# Nanobody mutations at the interface with a HicB-like antitoxin

The target is a HicB-like antitoxin domain-containing protein from Bacillota.

Target sequence: MKTLSDYMKMNYRMEIVEDAEEGGFVVSFPELSGCLTCGDTKEKAIVNAIDAKRAWFEAALEAGMEINIPGAPSKDI

Starting nanobody (both chains are numbered sequentially): EVQLVESGGGLVQAGDSLRLSCTASGRTYNILLMAWFRQAPGKEREFVSVISRSSGSTDYADSVRGRFSISADSAKNTVYLQMNSLKPEDTAVYYCAVSNYSGSDNRRRRSIYYHWGQGTQVTVSS

Modelled complex:
């Protein structure tokens, strides 16, 4: 059984996009459905993204949900 | 994936009240924020109100503070927006949105909301 620490060490893809409408940057992990955050700078957005990823895993583990390993073939249920 | 279903919109007169609801289903376990935004014709989608699922804390746009009240029924994954003392300028499509953002800042930003409902029309005649 994998732990929070195990998942946090895995290499999930991260996408960073400048938010022209509201300013700053949006960071998402496309392999983790709904895992998304923002920040005023790229550096702050990445820090916030690590926190968002941790919260995402904590919620999934508490709910007993399966978590995809990075590069897994299926993203849909 | 998550699904959001809004209801409660309609045509009312100035001074009337309406209650909107939004029910989340599907992949709901990582929803931390449930929010309402609105979009009037010719304007950008703007923040109305948000509630945190974990703390119950709320925030409101200044234009609706004191008239609108957000609440949640966590057992039903449902958020409500009670809209009192409605004005013609409240006319808009109201959208429910959800986020996993854990901070107390940035909750009003459209960009942190990863899924949106189809919207429900609220029209307030004078």
């Amino acid at each position: 059984m994998k732990t929070l620490s195990d998942y946090m060490k895995m290499n999930y893809r991260m996408e960073i996009v400048e938010d022209a409408e509201e300013g700053g940057f949006v960071v998402s992990f496309p392999e983790l459905s709904g895992c998304l955050t923002c920040g005023d700078t790229k550096e702050k957005a990445i820090v916030n993204a690590i926190d968002a990823k941790r919260a995402w895993f904590e919620a999934a583990l508490e709910a007993g949900m399966e978590i995809n390993i990075p590069g897994a073939p299926s993203k849909d249920i | 994936e998550v699904q959001l279903v809004e209801s409660g919109g309609g045509l009312v007169q100035a001074g009337d009240s309406l209650r909107l609801s939004c029910t989340a289903s599907g992949r709901t376990y990582n929803i931390l924020l449930m929010a309402w935004f609105r979009q009037a014709p010719g304007k950008e989608r703007e923040f109305v109100s948000v509630i945190s699922r974990s703390s119950g804390s709320t925030d409101y746009a200044d234009s609706v503070r004191g008239r609108f009240s957000i609440s949640a029924d966590s057992a039903k994954n449902t958020v409500y927006l009670q809209m009192n003392s409605l004005k013609p300028e409240d006319t808009a499509v109201y959208y429910c949105a959800v986020s996993n953002y854990s901070g107390s800042d940035n909750r009003r930003r459209r960009s942190i909301y990863y899924h949106w409902g189809q919207g429900t029309q609220v029209t307030v005649s004078s």

All structures and outcomes here were computed, with each effect judged from a predicted interface and none measured.

## CDR1 and the far end of CDR3

The first design was N30T+R110T+Y114K. In CDR1, Asn30 had hydrogen-bonded to the backbone of target Ser33 and rested on Trp56. In CDR3, Arg110 had held target Glu22 through packing and a backbone hydrogen bond, while Tyr114 lay against Gly34 and Leu36. Computed binding went down sharply. The complex could no longer be modelled reliably, so there were no new contacts to interpret and no way to apportion the loss.

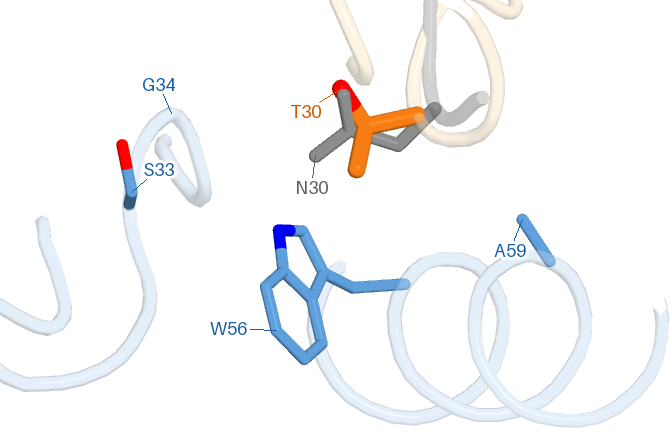
N30T near target Ser33, Gly34, Trp56 and Ala59, with the old side chain gray, the new one orange and the target residues blue. Each close-up shows one of several predicted models, with close polar atoms joined by dashes; the text follows the consensus of the predictions, so the two can differ.

L32F+S111A was also made from the starting nanobody. Leu32 in CDR1 had no consistent target contact, and Ser111 in CDR3 hydrogen-bonded to target Asp19 and Glu22. Predicted binding improved, making this the best design so far. Phe32 reached Ala55 and Ala59 on the target helix, while Ala111 kept only the backbone bond to Glu22. A larger ring covering exposed alanines is a plausible explanation, although neither mutation was tested alone.

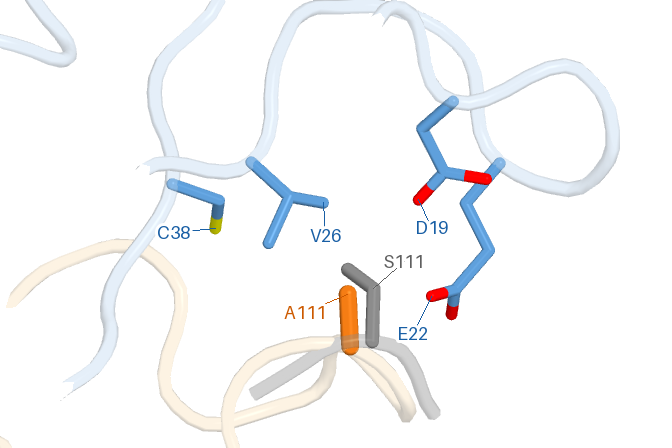
S111A beside target Asp19, Glu22, Val26 and Cys38.

## CDR3 along the target strand

N100I replaced an asparagine that hydrogen-bonded to the backbone of target Gly34. Predicted binding was essentially unchanged, and the mutation was not kept. Ile100 nestled against target Gly34, Cys35, Ala52 and Trp56, but the hydrogen bond was gone and binder Asn30 lost its packing on Trp56. The gains and losses may have cancelled.

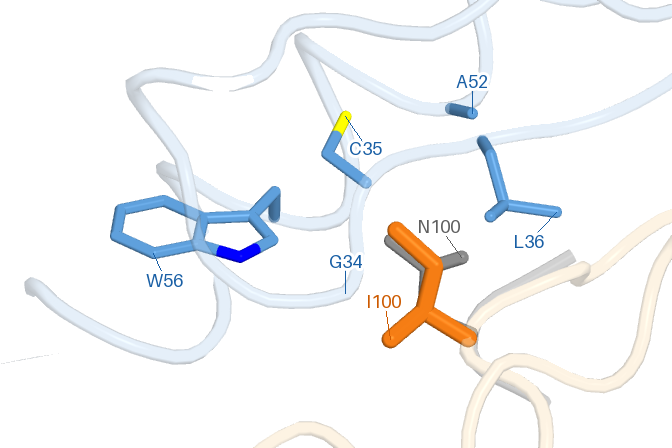
N100I among target Gly34, Cys35, Leu36, Ala52 and Trp56.

Next came N106V, where the asparagine had both packed against target Cys38 and hydrogen-bonded to its backbone. Computed binding went up, and this became the best design so far. Val106 kept the packing without the bond. Binder Tyr101 and Asp105 gained hydrogen bonds to target Asn48, and Tyr101 also reached Ala52, though Asn30 slipped off Trp56. A compact nonpolar side chain probably suited the cysteine surface and let the loop settle toward the helix.

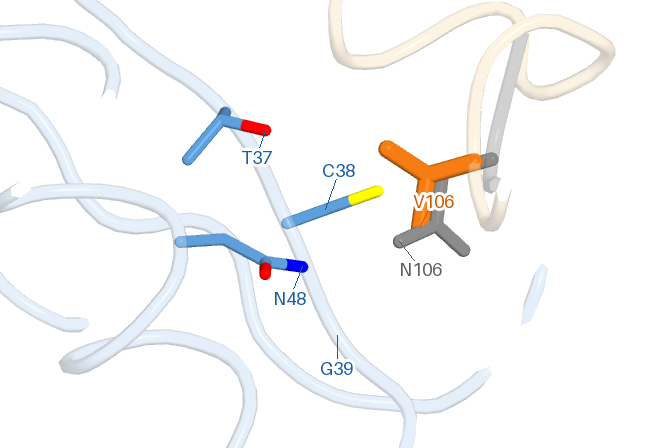
N106V near target Thr37, Cys38, Gly39 and Asn48.

N100D+Y101R put charges on neighboring CDR3 positions. Asn100 had bonded to the target Gly34 backbone, while Tyr101 lay on Thr37, Asn48 and Ala52 and hydrogen-bonded to Asn48. The result was a large reduction in predicted binding. Asp100 only grazed the target, Arg101 hydrogen-bonded to Thr37 and still touched Ala52, and binder Asp105 lost its bond to Asn48. Aspartate cannot donate to a backbone carbonyl and is costly to bury, which may have mattered, but arginine could share the blame.

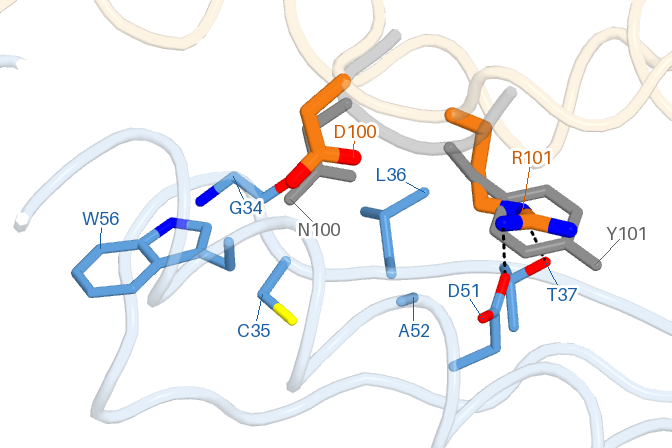
N100D+Y101R with target Gly34, Cys35, Leu36, Thr37, Asp51, Ala52 and Trp56.

## The helix face and the acidic patch

F32L+R107K+A111S restored the original residues at 32 and 111 and swapped a CDR3 arginine that made no lasting target contact. Phe32 had covered target Ala55 and Ala59, and Ala111 had a backbone bond to Glu22. Predicted binding was reduced. Leu32 merely brushed Ala55, Lys107 stayed clear of the target, and Ser111 recovered its bonds to Asp19 and Glu22. Those bonds did not rescue the design, which again suggested that the Phe32 and Ala111 pairing was useful.

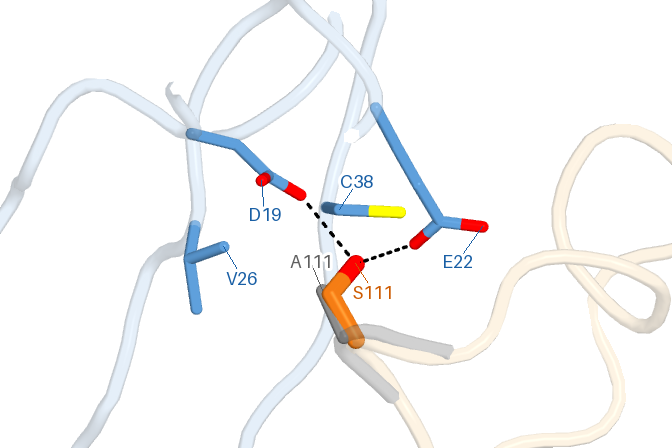
A111S next to target Asp19, Glu22, Val26 and Cys38.

Y101N removed the ring that touched target Thr37, Asn48 and Ala52, along with its hydrogen bond to Asn48. Computed binding stayed about level, so Tyr101 was retained. Asn101 hydrogen-bonded to Thr37 and the Leu36 backbone, while binder Asp105 let go of Asn48. Bonds to the strand apparently made up for the lost helix contacts, so this position did not require an aromatic residue.

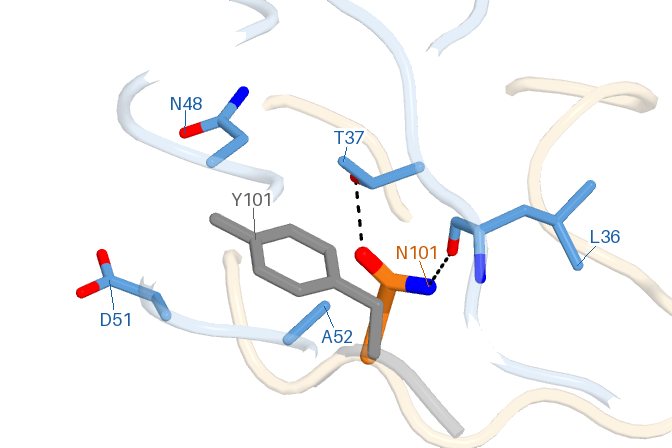
Y101N with target Leu36, Thr37, Asn48, Asp51 and Ala52.

F32L+D105Q+R109Y involved both loops. Phe32 sat on the target helix alanines, and Asp105 formed a salt bridge with Lys44 and a hydrogen bond with Asn48. Arg109 paired with target Asp19, Glu22 and Asp40, packed against Cys38 and bonded to the Gly23 backbone. Computed binding went down steeply. No trustworthy binding arrangement emerged. Taking the positive charge out of that acidic cluster was a likely cause, though the other mutations also removed contacts.

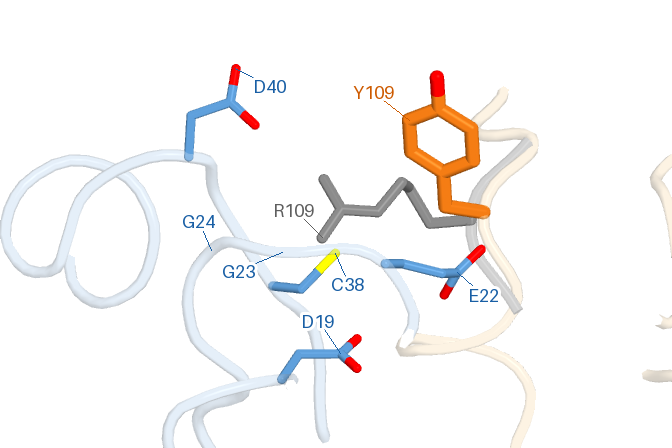
R109Y, overlaid on the earlier design's pose, with target Asp19, Glu22, Gly23, Gly24, Cys38 and Asp40.

N100Q+R109L+R110T altered the asparagine bonded to target Gly34 and both adjacent arginines. Arg109 occupied the acidic cluster, while Arg110 held Glu22 and formed a salt bridge with Glu21. Predicted binding was greatly reduced here too, and the nanobody's placement was uncertain. Leucine and threonine offer no counter-charge to carboxylates, which could explain the loss, although the effect of Gln100 could not be separated out.

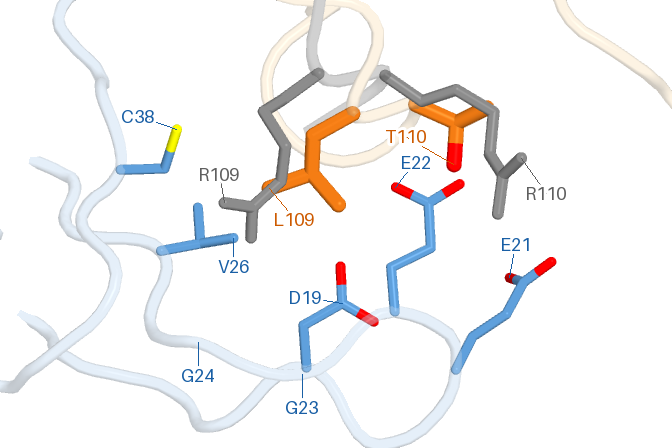
R109L+R110T with target Asp19, Glu21, Glu22, Gly23, Gly24, Val26 and Cys38.

## Around target Trp56, Thr37 and Cys38

In N30L+S99A+N100S, the outgoing Asn30 only skimmed target Ser33, Trp56 and Ala59. Ser99 in CDR3 had no regular contact, and Asn100 bonded to the Gly34 backbone. Computed binding went up, and all three mutations were carried forward in the best design so far.

Leu30 packed against target Trp56, Ser100 bonded to the backbones of both Gly34 and Leu36, and Ala99 remained out of contact. Binder Tyr101 shifted from Thr37 and Asn48 toward Ala55, and Ser102 gained a bond to Thr37. Nonpolar cover for the tryptophan and a closer fit along the strand may both have contributed.

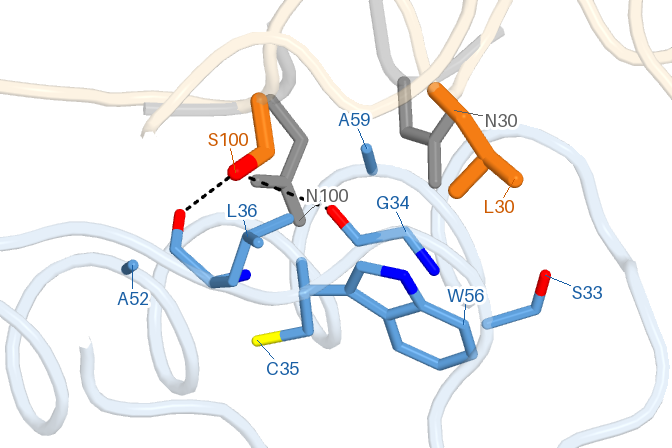
N30L+N100S with target Ser33, Gly34, Cys35, Leu36, Ala52, Trp56 and Ala59.

I112Y enlarged a CDR3 side chain that rested on target Thr37 and Cys38. This single mutation greatly reduced predicted binding. Tyr112 touched the same residues, but binder Ser102 lost its bond to Thr37 and Arg109 lost its salt bridge with Glu22. Tyr101 moved off Ala55 to contact Asp51 and Ala52. The ring was probably too bulky for the site and disturbed the rest of the loop.

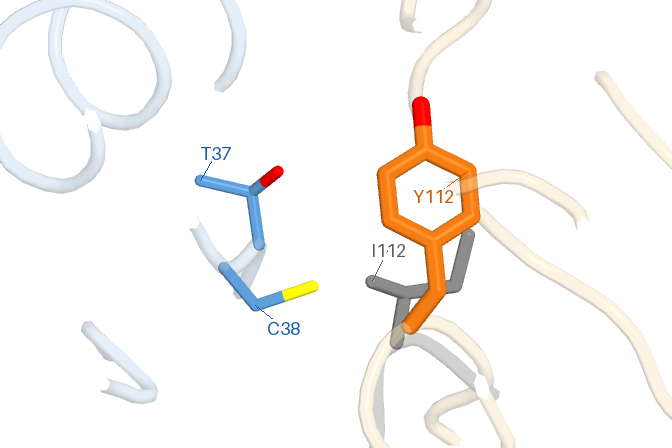
I112Y against target Thr37 and Cys38.

## The outer edges and the middle of CDR3

Y29I+A111N changed opposite ends of the interface. Tyr29 in CDR1 had spread across target Ala59, Ala60, Ala63 and Met65, and Ala111 made its backbone bond to Glu22. Computed binding went down a long way. Ile29 reached only Ala63, although binder Leu30 picked up Met65. Asn111 kept the backbone bond, added a bond to Asp19 and touched Val26. Lost coverage of the helix seemed the likelier cause, but a cost from the larger residue at 111 remained possible.

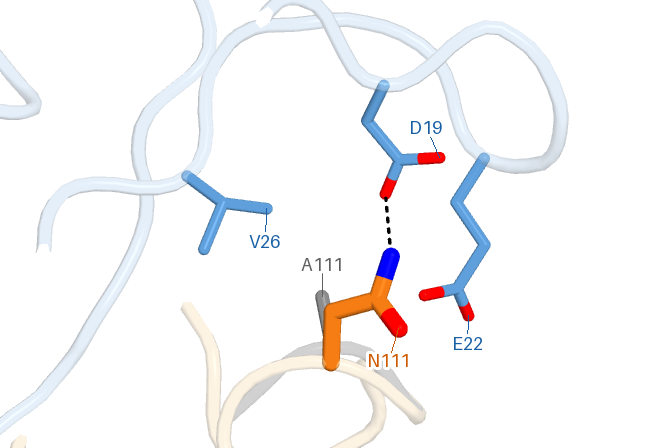
A111N beside target Asp19, Glu22 and Val26.

L30W+R109G enlarged the leucine lying on target Trp56 and removed the arginine side chain that engaged Asp19, Glu22 and Asp40. Predicted binding was severely reduced, and no dependable complex was obtained. Trp30 might have crowded the helix. Still, every design that replaced Arg109 had ended without a reliable pose, pointing to that arginine as an anchor even though it was never mutated alone.

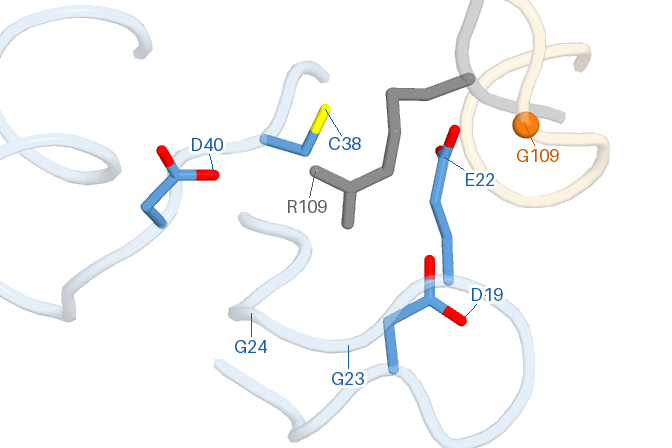
R109G with target Asp19, Glu22, Gly23, Gly24, Cys38 and Asp40.

F32M+D105Q+Y114S replaced the rings on target Ala55 and Ala59 (Phe32) and on Gly34 and Leu36 (Tyr114), plus Asp105, by then only loosely touching Lys44 and Asn48. A large drop in computed binding followed. Met32 hardly reached Ala59, Gln105 made no stable contact, and Ser114 kept only Gly34. Binder Ser102 also lost its bond to Thr37. Giving up both aromatic surfaces probably outweighed new bonds from Glu1 and Tyr101 to target Ser33 and Asn48.

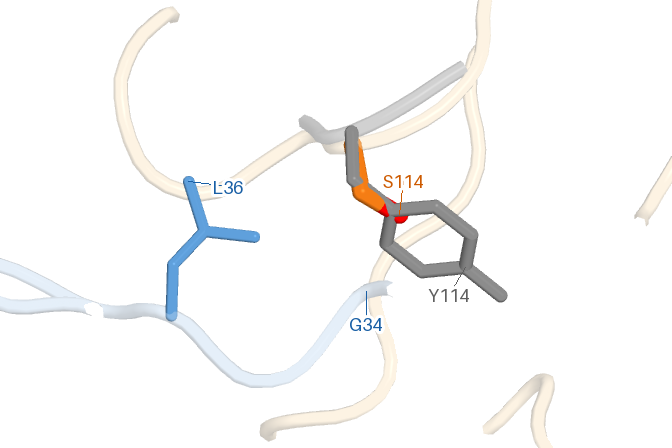
Y114S next to target Gly34 and Leu36.

S102D+R107L exchanged the serine bonded to target Thr37 and an arginine with no persistent target contact. Predicted binding was reduced, though less drastically. Neither new side chain engaged the target, and binder Tyr101 swung from Ala55 back to Thr37 and Asn48. The missing serine bond may explain this, as may making the loop more negative near an acidic target surface.

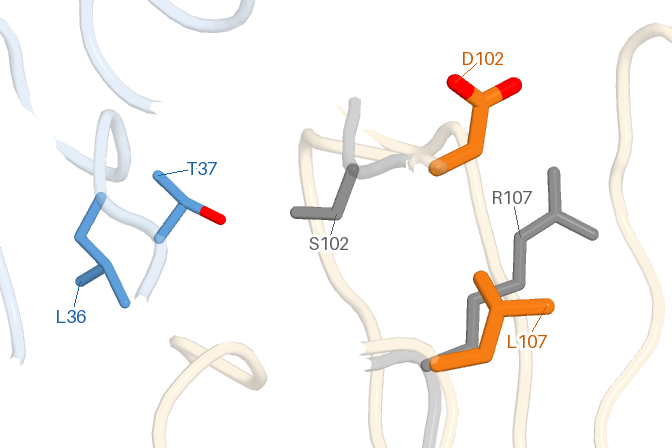
S102D+R107L near target Leu36 and Thr37.

Y29S+D105E+Y114K replaced Tyr29, which covered the end of the target helix and Met65, and Tyr114, which lay on Gly34 and Leu36. It also lengthened Asp105, on the fringe of target Lys44 and Asn48. Computed binding went down heavily. Ser29 barely reached its patch, though binder Arg27 and Leu30 moved onto Met65. Glu105 bonded to Asn48, Lys114 retained the tyrosine's partners, and Ser102 lost Thr37. As with Ile29, a smaller side chain probably covered the helix poorly, and Lys114 may have added to the cost.

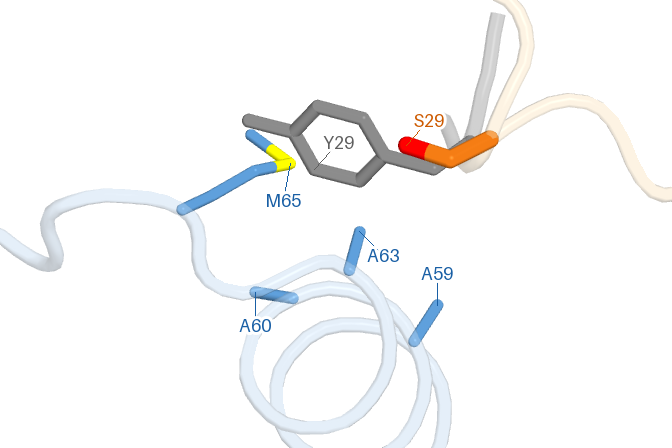
Y29S facing target Ala59, Ala60, Ala63 and Met65.

R110P+Y114L changed the arginine that paired with target Glu21 and held Glu22, along with the tyrosine on Gly34 and Leu36. Predicted binding was again much reduced. Pro110 still packed on Glu22, but the salt bridge and the backbone bonds from positions 110 and 111 disappeared. Leu114 kept the tyrosine's partners, while binder Tyr29 lost Ala60. Proline lacks a backbone NH and restricts loop shape, making it a reasonable suspect, although Leu114 could not be cleared.

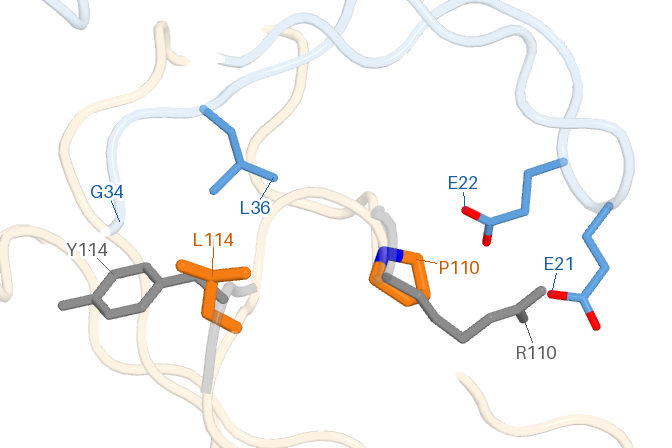
R110P+Y114L with target Glu21, Glu22, Gly34 and Leu36.

## What the target wants from a binder

The best design overall carried N30L+L32F+S99A+N100S+N106V+S111A. Its predicted binding was greatly improved over the start, and its interface was modelled with confidence.

Final sequence: EVQLVESGGGLVQAGDSLRLSCTASGRTYLIFLMAWFRQAPGKEREFVSVISRSSGSTDYADSVRGRFSISADSAKNTVYLQMNSLKPEDTAVYYCAVASYSGSDVRRRRAIYYHWGQGTQVTVSS

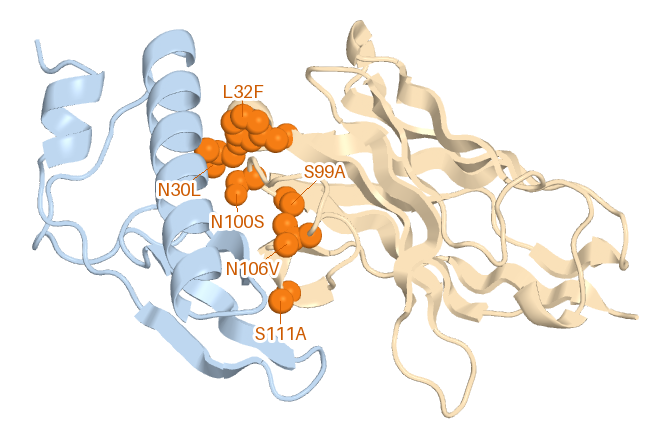
The final complex, with the target pale blue, the nanobody pale orange and the side chains that differ from the start shown as orange spheres.

The predictions favored broad nonpolar coverage of the target helix by CDR1: Tyr29 across Ala59, Ala60, Ala63 and Met65, Leu30 on Trp56, and Phe32 on Ala55 and Ala59. At the target's acidic patch, they favored binder Arg109 among Asp19, Glu22 and Asp40, and Arg110 beside Glu21. The backbone at 110 and 111 bonded to Glu22, and alanine was sufficient at 111.

Along the target strand, the preferred binder residues were small hydrogen bonders, Ser100 and Ser102, and compact hydrophobes on Cys38, Val106 and Ile112. Tyr114 covered target Gly34 and Leu36, and every design replacing it fared much worse. There was more latitude at 100 and 101, where isoleucine and asparagine, respectively, were neutral in earlier designs.

The clearest thing to avoid was a bulky ring at 112. The predictions also disfavored designs that removed Arg109 or Arg110, replaced the rings at 29, 32 or 114, or put aspartate at 100 or 102, though those lessons came from combined mutations and were less certain.